Student: A lone tyrosine sits among the helical residues of this site on the penicillinase repressor from Flavobacteriales.

The target sequence is: MKINHLTSAEENLMTLFWQLDSFYLKDIMEKHPEPKPHQNTVSTYLKILVEKGFLSTEKEGRIFKYTVLIPQADYKKFLLKELSHKFFNNSGKEILDFLLNTKLVSQENLKEHFNVNWELRPLKVKEPALEYADAILNPKKKKKNKEKKKKKKS

The starting nanobody is: QVQLVESGGGLVQAGGSLRLSCAASGFTISTYDTHWYRQAPGKEREWVAAILSDDGSTHYADSVKGRFTISRDNAKNTVYLQMNSLKPEDTAVYYCNVLKWLGVTKFENYWGQGTQVTVSA

In silico complex, binder last:
């Protein structure tokens, strides 16, 4: 067994880190909206995620770079396999039947899945994690918005 | 109605022990991650220990590992910090903090008022 379960807090944090792939603690703290958590709180969760094998650290001079080791897809697969084993006899048919019977998957979903001939479009989700990751990855975008506000006042 | 109250601080000789308590009222402490911090005069606040809500795991700063033990009593709605083999450098105000992540950038956060621990040589 190579993948550990995450707590709810750890899963929430990993949704950000899966968007970033690699990062420094200082960037997390600088880009976090107010109110900010204490830096030591964040570093505690980073340490736990390293211990669980979800992140690695590399020393770059006097600071550490964190990198995602377990992709989100692998964690999703792990959760589905655990669910399948515990409750569905490792049967894809039982999972599919359950999803259809409870309408978690619709006939339209199946039609779309089998009829996609030319592309898969990524799902666009407007969530705090996505906005937070974007602010970290695109610091110029934040400065551009500030410049637009100044021009409007003048 | 939400309160965290630390107690159990005091004066102790080096090598001695104290048990700090963090009692919660108005909420269930076991649904939050609980952290202990300390702050000595003229120094920045330093993280000491944590007990996590979901799995009950405990984590410690290197400076206290092996000497301090964090635990939770759900029936008393209280988190404890057992401090053994105390040293003068452990002298500080100790603060209890509870935190629950509601999302990546959303959290609930409460602090106690602090309890003084003084370790004499």
């Amino acid at each position: 067994m190579k993948i550990n379960h995450l707590t709810s807090a750890e899963e929430n944090l990993m949704t950000l880190f899966w968007q970033l792939d690699s990062f420094y603690l200082k960037d997390i703290m600088e880009k976090h909206p107010e109110p900010k958590p204490h830096q030591n709180t964040v570093s505690t969760y980073l340490k736990i995620l390293v211990e669980k094998g979800f992140l690695s650290t590399e020393k770059e001079g006097r600071i550490f770079k964190y990198t995602v080791l377990i992709p989100q897809a692998d964690y999703k697969k792990f959760l589905l396999k655990e669910l399948s084993h515990k409750f569905f006899n490792n049967s894809g048919k039982e999972i599919l039947d359950f999803l259809l019977n409870t309408k978690l998957v619709s006939q339209e979903n199946l039609k779309e899945h089998f009829n996609v001939n030319w592309e898969l479009r990524p799902l666009k989700v407007k969530e705090p994690a996505l906005e937070y990751a974007d602010a970290i990855l695109n610091p110029k975008k934040k400065k551009k918005n500030k410049e637009k506000k100044k021009k409007k006042k003048s | 109605q939400v309160q965290l109250v630390e107690s159990g601080g005091g004066l102790v000789q080096a090598g001695g022990s104290l048990r700090l308590s963090c009692a919660a009222s108005g909420f269930t402490i076991s649904t939050y991650d609980t952290h202990w911090y300390r702050q000595a005069p003229g120094k920045e606040r330093e993280w000491v220990a944590a007990i996590l809500s979901d799995d009950g795991s405990t984590h410690y700063a290197d400076s206290v590992k092996g000497r301090f033990t964090i635990s939770r009593d759900n029936a008393k709605n209280t988190v404890y910090l057992q401090m053994n083999s105390l040293k003068p450098e452990d002298t500080a105000v100790y603060y209890c903090n509870v935190l629950k992540w509601l999302g990546v950038t959303k959290f609930e956060n409460y602090w106690g008022q602090g309890t003084q621990v003084t370790v004499s040589a």

How are its mutations judged?

Tutor: Every structure and outcome here is computed, and none is measured. Each step mutates the reference, the best binder so far, and only an improvement is carried forward. Numbering is sequential along each chain, with no antibody scheme.

Student: Does Asp33Leu + Val104His leave binding unchanged?

Tutor: No, predicted binding goes down. CDR1 loses a charge and CDR3 gains a polar ring, but neither this variant nor the start has a reliable pose, so contacts offer no explanation.

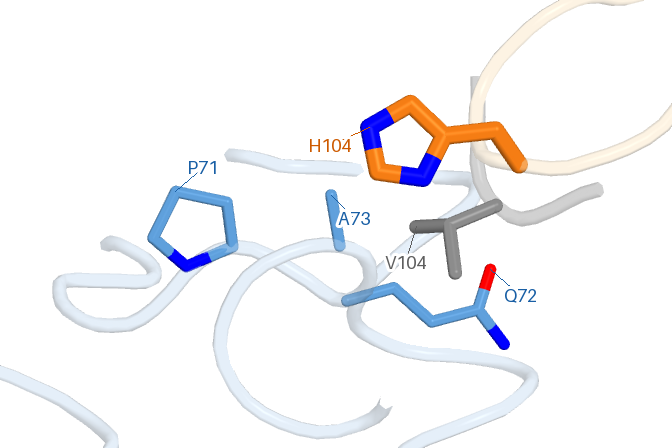
Val104His near target Pro71, Gln72 and Ala73, with the old binder laid onto the new pose (old side chain gray, new orange, target blue). Each close-up shows one of several predicted models, with close polar atoms joined by dashes; the description keeps to bonds found in a majority of the models.

Student: Does Val104Leu bind more tightly or more loosely than the reference?

Tutor: More loosely, by prediction. A longer hydrophobic side chain in CDR3 leaves the binder's placement uncertain.

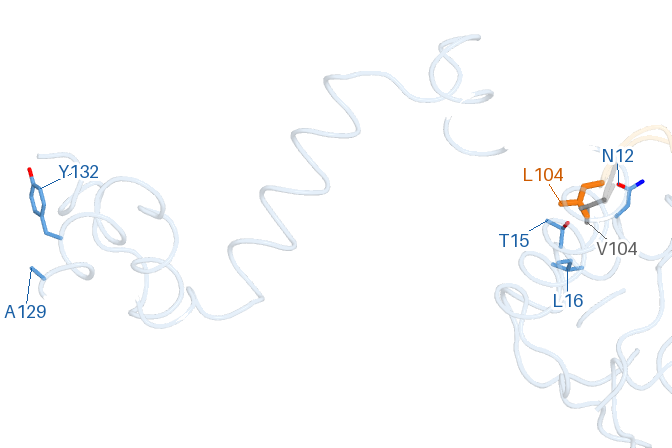
Val104Leu with target Asn12, Thr15 and Leu16.

Student: Explain whether Asp33Asn + Leu99Met gains or loses affinity.

Tutor: It loses predicted affinity. The pair neutralizes the CDR1 aspartate and puts a more flexible side chain in CDR3, again with no dependable interface to interpret.

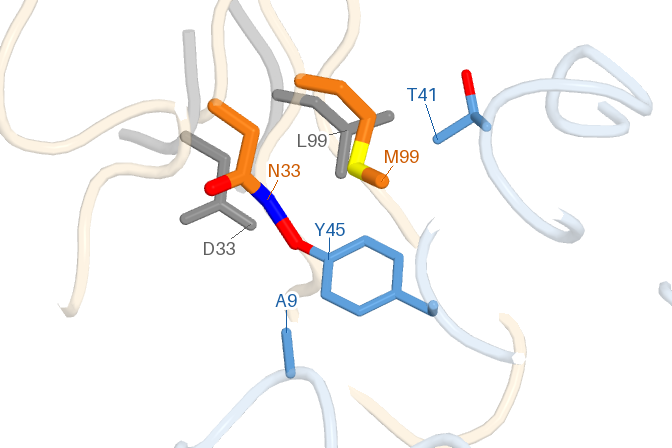
Asp33Asn + Leu99Met with target Ala9, Thr41 and Tyr45.

Student: Is binding unchanged by His59Lys + Trp101Asn?

Tutor: No, computed binding falls. Rings in CDR2 and CDR3 give way to a charged chain and a small amide. The pose stays unresolved, and the start remains the reference.

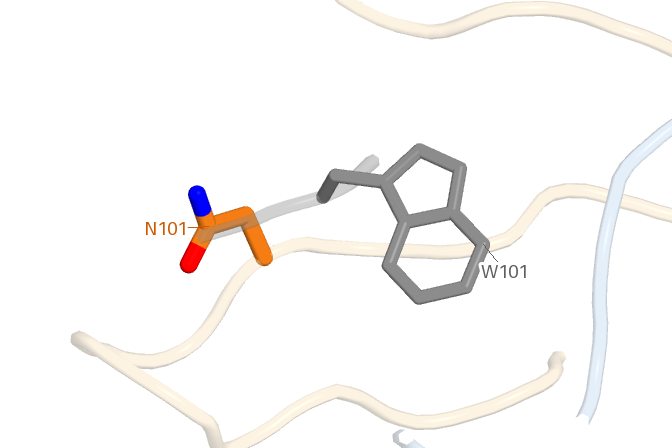
Trp101Asn, with the old binder laid onto the new pose.

Student: Is Phe107Leu tighter or looser?

Tutor: Far tighter in the prediction, and it becomes the reference. With phenylalanine there is no trustworthy pose; now Leu107 in CDR3 rests against the target's His32, Pro35, Lys36 and Pro37. Proline rings and the stem of a lysine offer nonpolar surface, and leucine plausibly fits this loop better than a bulky, rigid ring does.

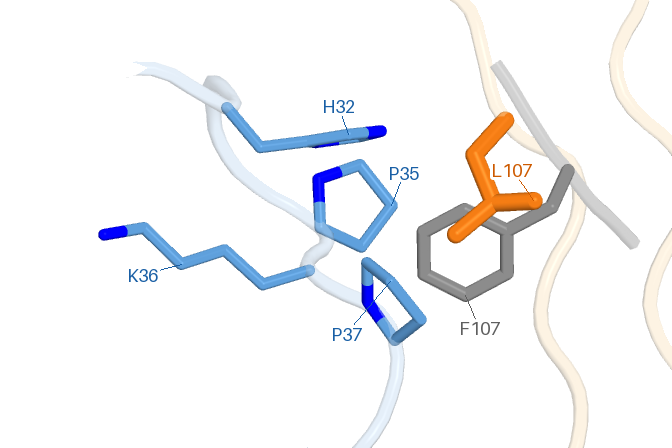
Phe107Leu with target His32, Pro35, Lys36 and Pro37.

Student: Does Asp33Leu + Trp101Gln leave binding as it is?

Tutor: No, predicted binding drops sharply. In the reference, binder Asp33 hydrogen-bonds to target Tyr45. Binder Trp101 lies against the target's Ala9, Asn12, Leu13, Pro37 and Tyr45 and hydrogen-bonds to its His32. The variant has no reliable pose. Leucine cannot make the aspartate's bond, and glutamine lacks the broad indole face, so either mutation could be responsible.

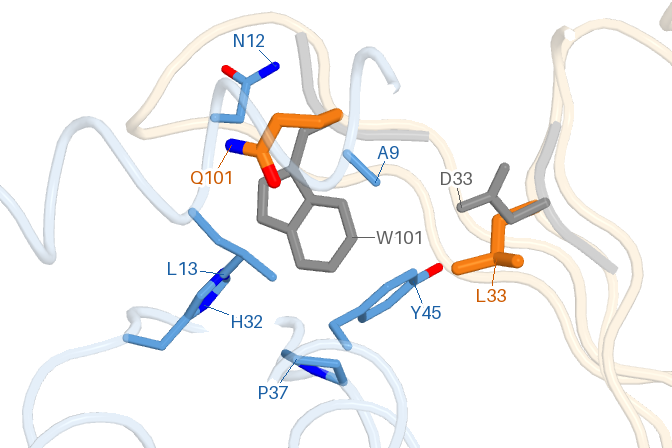
Asp33Leu + Trp101Gln laid onto the earlier pose, with target Ala9, Asn12, Leu13, His32, Pro37 and Tyr45.

Student: Does Val104Ala + Leu107Val gain or lose affinity?

Tutor: It loses modelled affinity. Binder Val104 only grazes target Asn12, whereas Ala104 meets target Leu16. Val107, however, keeps only target Pro35 among leucine's partners. Binder Leu99 leaves target Thr41, and binder Trp101 trades its hydrogen bond to target His32 for a backbone bond to target Asn12. Valine may be too short to cover the loop, though the two mutations are not separated.

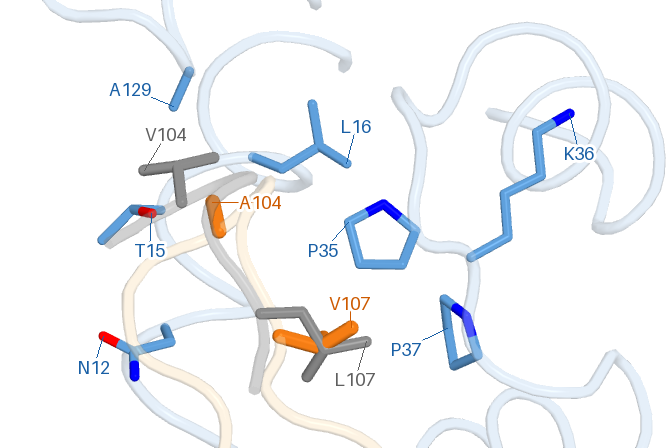
Val104Ala + Leu107Val with target Asn12, Leu16, Pro35, Lys36 and Pro37.

Student: Does Leu99Val leave binding unchanged?

Tutor: No, it is predicted to go down. Leu99 in CDR3 sits against target Pro37 and Thr41, while valine merely brushes target Tyr45. Binder Asn109 also loses its hydrogen bond to the backbone of target Lys36. Leucine's reach probably helps seat CDR3 against that loop.

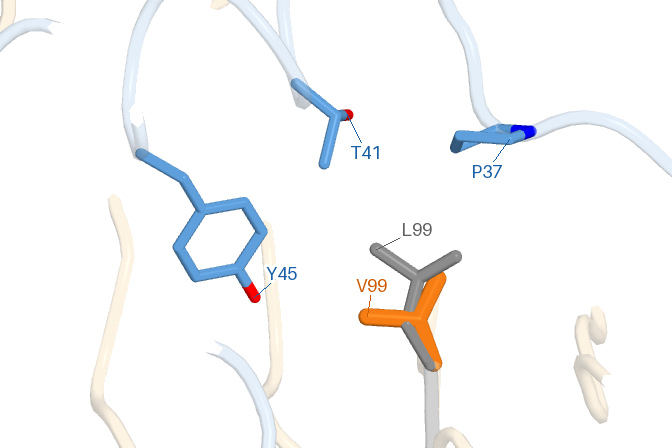
Leu99Val with target Pro37, Thr41 and Tyr45.

Student: Does Asp33Val + Leu107Met hold the target more tightly or more loosely?

Tutor: Much more loosely, as computed, and the pose becomes uncertain. Valine cannot replace the aspartate's hydrogen bond to target Tyr45, and flexible methionine may fit the target's proline-rich loop less snugly than leucine. Their shares of the loss are unknown.

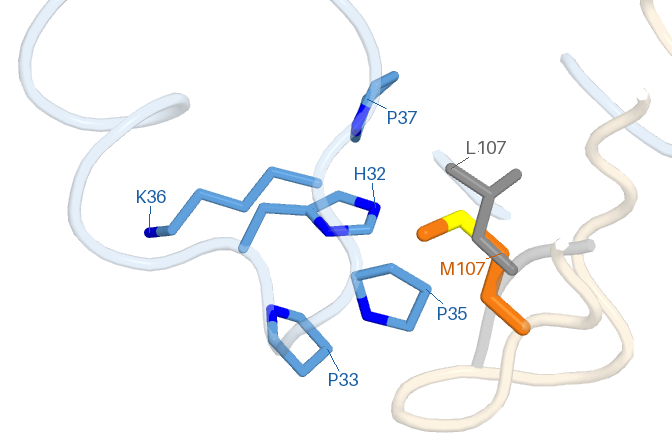
Leu107Met with target His32, Pro33, Pro35, Lys36 and Pro37.

Student: Explain whether Leu99Ile gains or loses affinity.

Tutor: It loses a great deal of predicted affinity. Leucine's packing against target Pro37 and Thr41 gives way to an unresolved pose. Isoleucine matches leucine in size but, like valine, branches next to the backbone, which suggests that shape matters here as well as hydrophobicity.

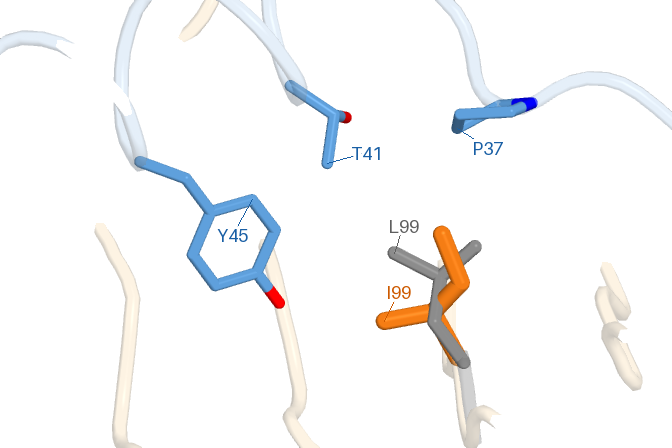
Leu99Ile with target Pro37, Thr41 and Tyr45.

Student: Is binding the same with Gly103Ala + Asn109Gln?

Tutor: No, predicted binding goes up, and both mutations join the reference. Binder residue 103 skims target Asn12 before and after, and Gln109 keeps the hydrogen bond to the backbone of target Lys36, so these contacts do not explain the gain. Alanine might stiffen CDR3, or the longer amide might reach its partner more easily.

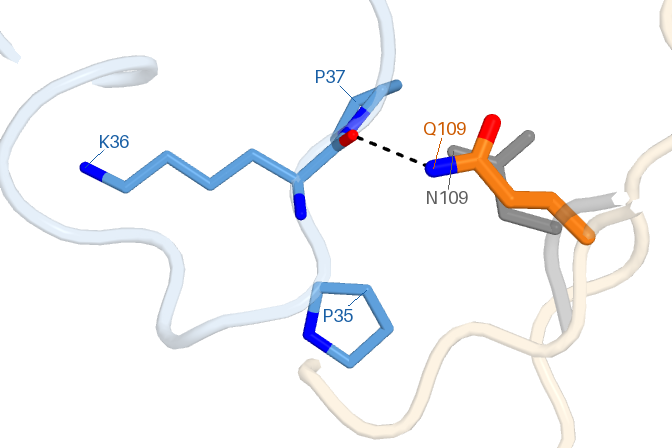
Asn109Gln with target Pro35, Lys36 and Pro37.

Student: Is Asp54Ser + Val104Ser tighter or looser than that reference?

Tutor: Neither; it is expected to bind about as well, so the reference stands. Asp54 in CDR2 touches target Thr7 and Ser8, hydrogen-bonding to the latter's side chain and backbone; Ser54 keeps only the Thr7 contact. Binder Ser104 retains valine's backbone bond to target Asn12 and replaces packing against target Thr15 with a hydrogen bond. Elsewhere, binder Leu99 gains contact with target Pro37, while binder Leu52 and Trp101 lose packing against target Thr7 and His32, respectively. The gains and losses may cancel.

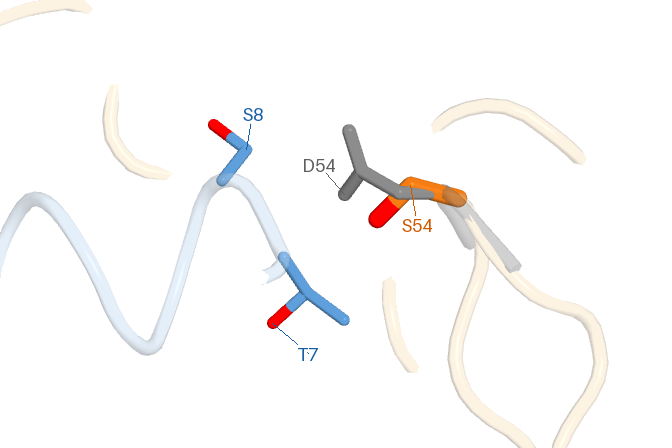
Asp54Ser with target Thr7 and Ser8.

Student: Does affinity rise or fall with Asp33Glu + Leu52Ile?

Tutor: Predicted affinity falls steeply, and the binder can no longer be placed reliably. In the reference, Asp33 bonds to target Tyr45 and Leu52 leans on target Thr7. Glutamate keeps the charge but may be too long for that bond, although this step alone cannot exclude an effect of isoleucine.

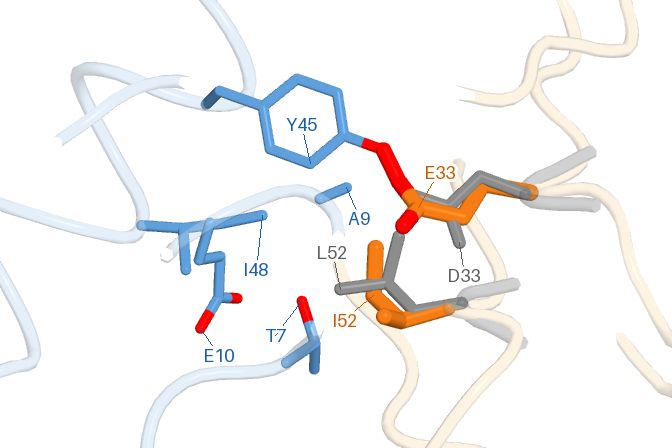
Asp33Glu + Leu52Ile with target Thr7, Ala9, Glu10, Tyr45 and Ile48.

Student: Does His35Leu + Trp101Leu leave binding unchanged?

Tutor: No, modelled binding is far weaker, with no dependable pose. His35 in CDR1 contacts target Thr41 and Tyr45 and hydrogen-bonds to that tyrosine, while binder Trp101 bridges the target's helices and loop. Leucine offers neither a flat ring nor a side-chain hydrogen bond, so both mutations plausibly cost something.

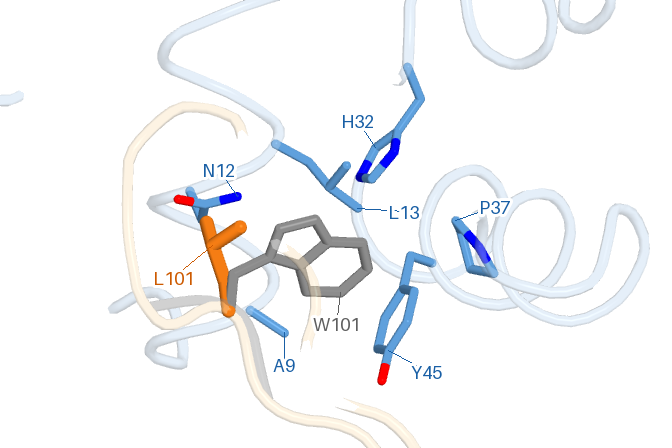
Trp101Leu laid onto the earlier pose, with target Ala9, Asn12, Leu13, His32, Pro37 and Tyr45.

Student: Does Leu52Ile + Thr105Leu bind more tightly or more loosely?

Tutor: More tightly, by prediction, and both are kept. Binder Ile52 touches target Thr7 as leucine does. Binder Thr105 contacts only target Pro33, whereas Leu105 also reaches target Leu16 and makes a backbone hydrogen bond to target Asn12, which binder Val104 gives up. Binder Leu99 gains contact with target Pro37, and binder Trp101 loses packing against target His32 and Pro37.

Leucine's nonpolar bridge from helix to loop may supply the gain, though neither mutation is isolated. Since Ile52 is tolerated here, Asp33Glu is the likelier cause of their earlier joint loss.

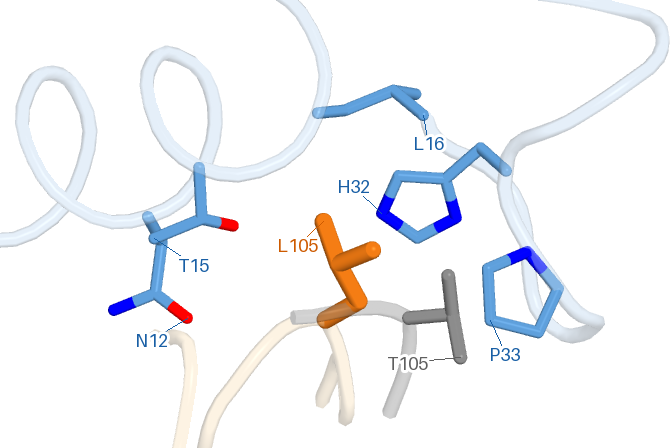
Thr105Leu with target Asn12, Thr15, Leu16, His32 and Pro33.

Student: Which design is best overall?

Tutor: The one carrying Leu52Ile + Gly103Ala + Thr105Leu + Phe107Leu + Asn109Gln. It is predicted to bind far better than the start, with a confidently modelled interface.

Its sequence is: QVQLVESGGGLVQAGGSLRLSCAASGFTISTYDTHWYRQAPGKEREWVAAIISDDGSTHYADSVKGRFTISRDNAKNTVYLQMNSLKPEDTAVYYCNVLKWLAVLKLEQYWGQGTQVTVSA

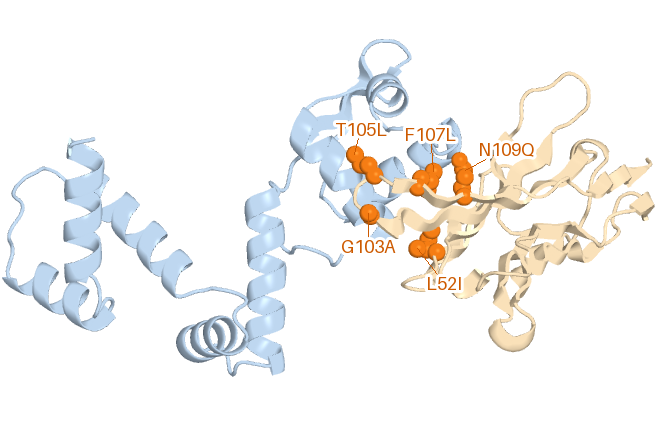
The whole final complex, target pale blue and binder pale orange, with side chains that differ from the start as orange spheres.

Student: What does this target want from a binder?

Tutor: The predictions favor leucines at binder positions 99, 105 and 107 against the target's proline-rich loop and neighboring helices, with the clearest evidence at 99 and 107. Around target Tyr45, they favor hydrogen bonds from the binder's short Asp33 and its His35, together with the broad ring of Trp101. Binder Asp54 and Gln109 add polar links to target Ser8 and Lys36. The binder's Tyr37 bonds to target His38 and Thr41, and its Trp47 and His59 cover target Thr44 and Ile48, though no step isolates their value.

The predictions argue against valine or isoleucine at binder position 99 and phenylalanine at 107. They also discourage replacing Asp33, His35 or Trp101, although that evidence comes only from paired mutations.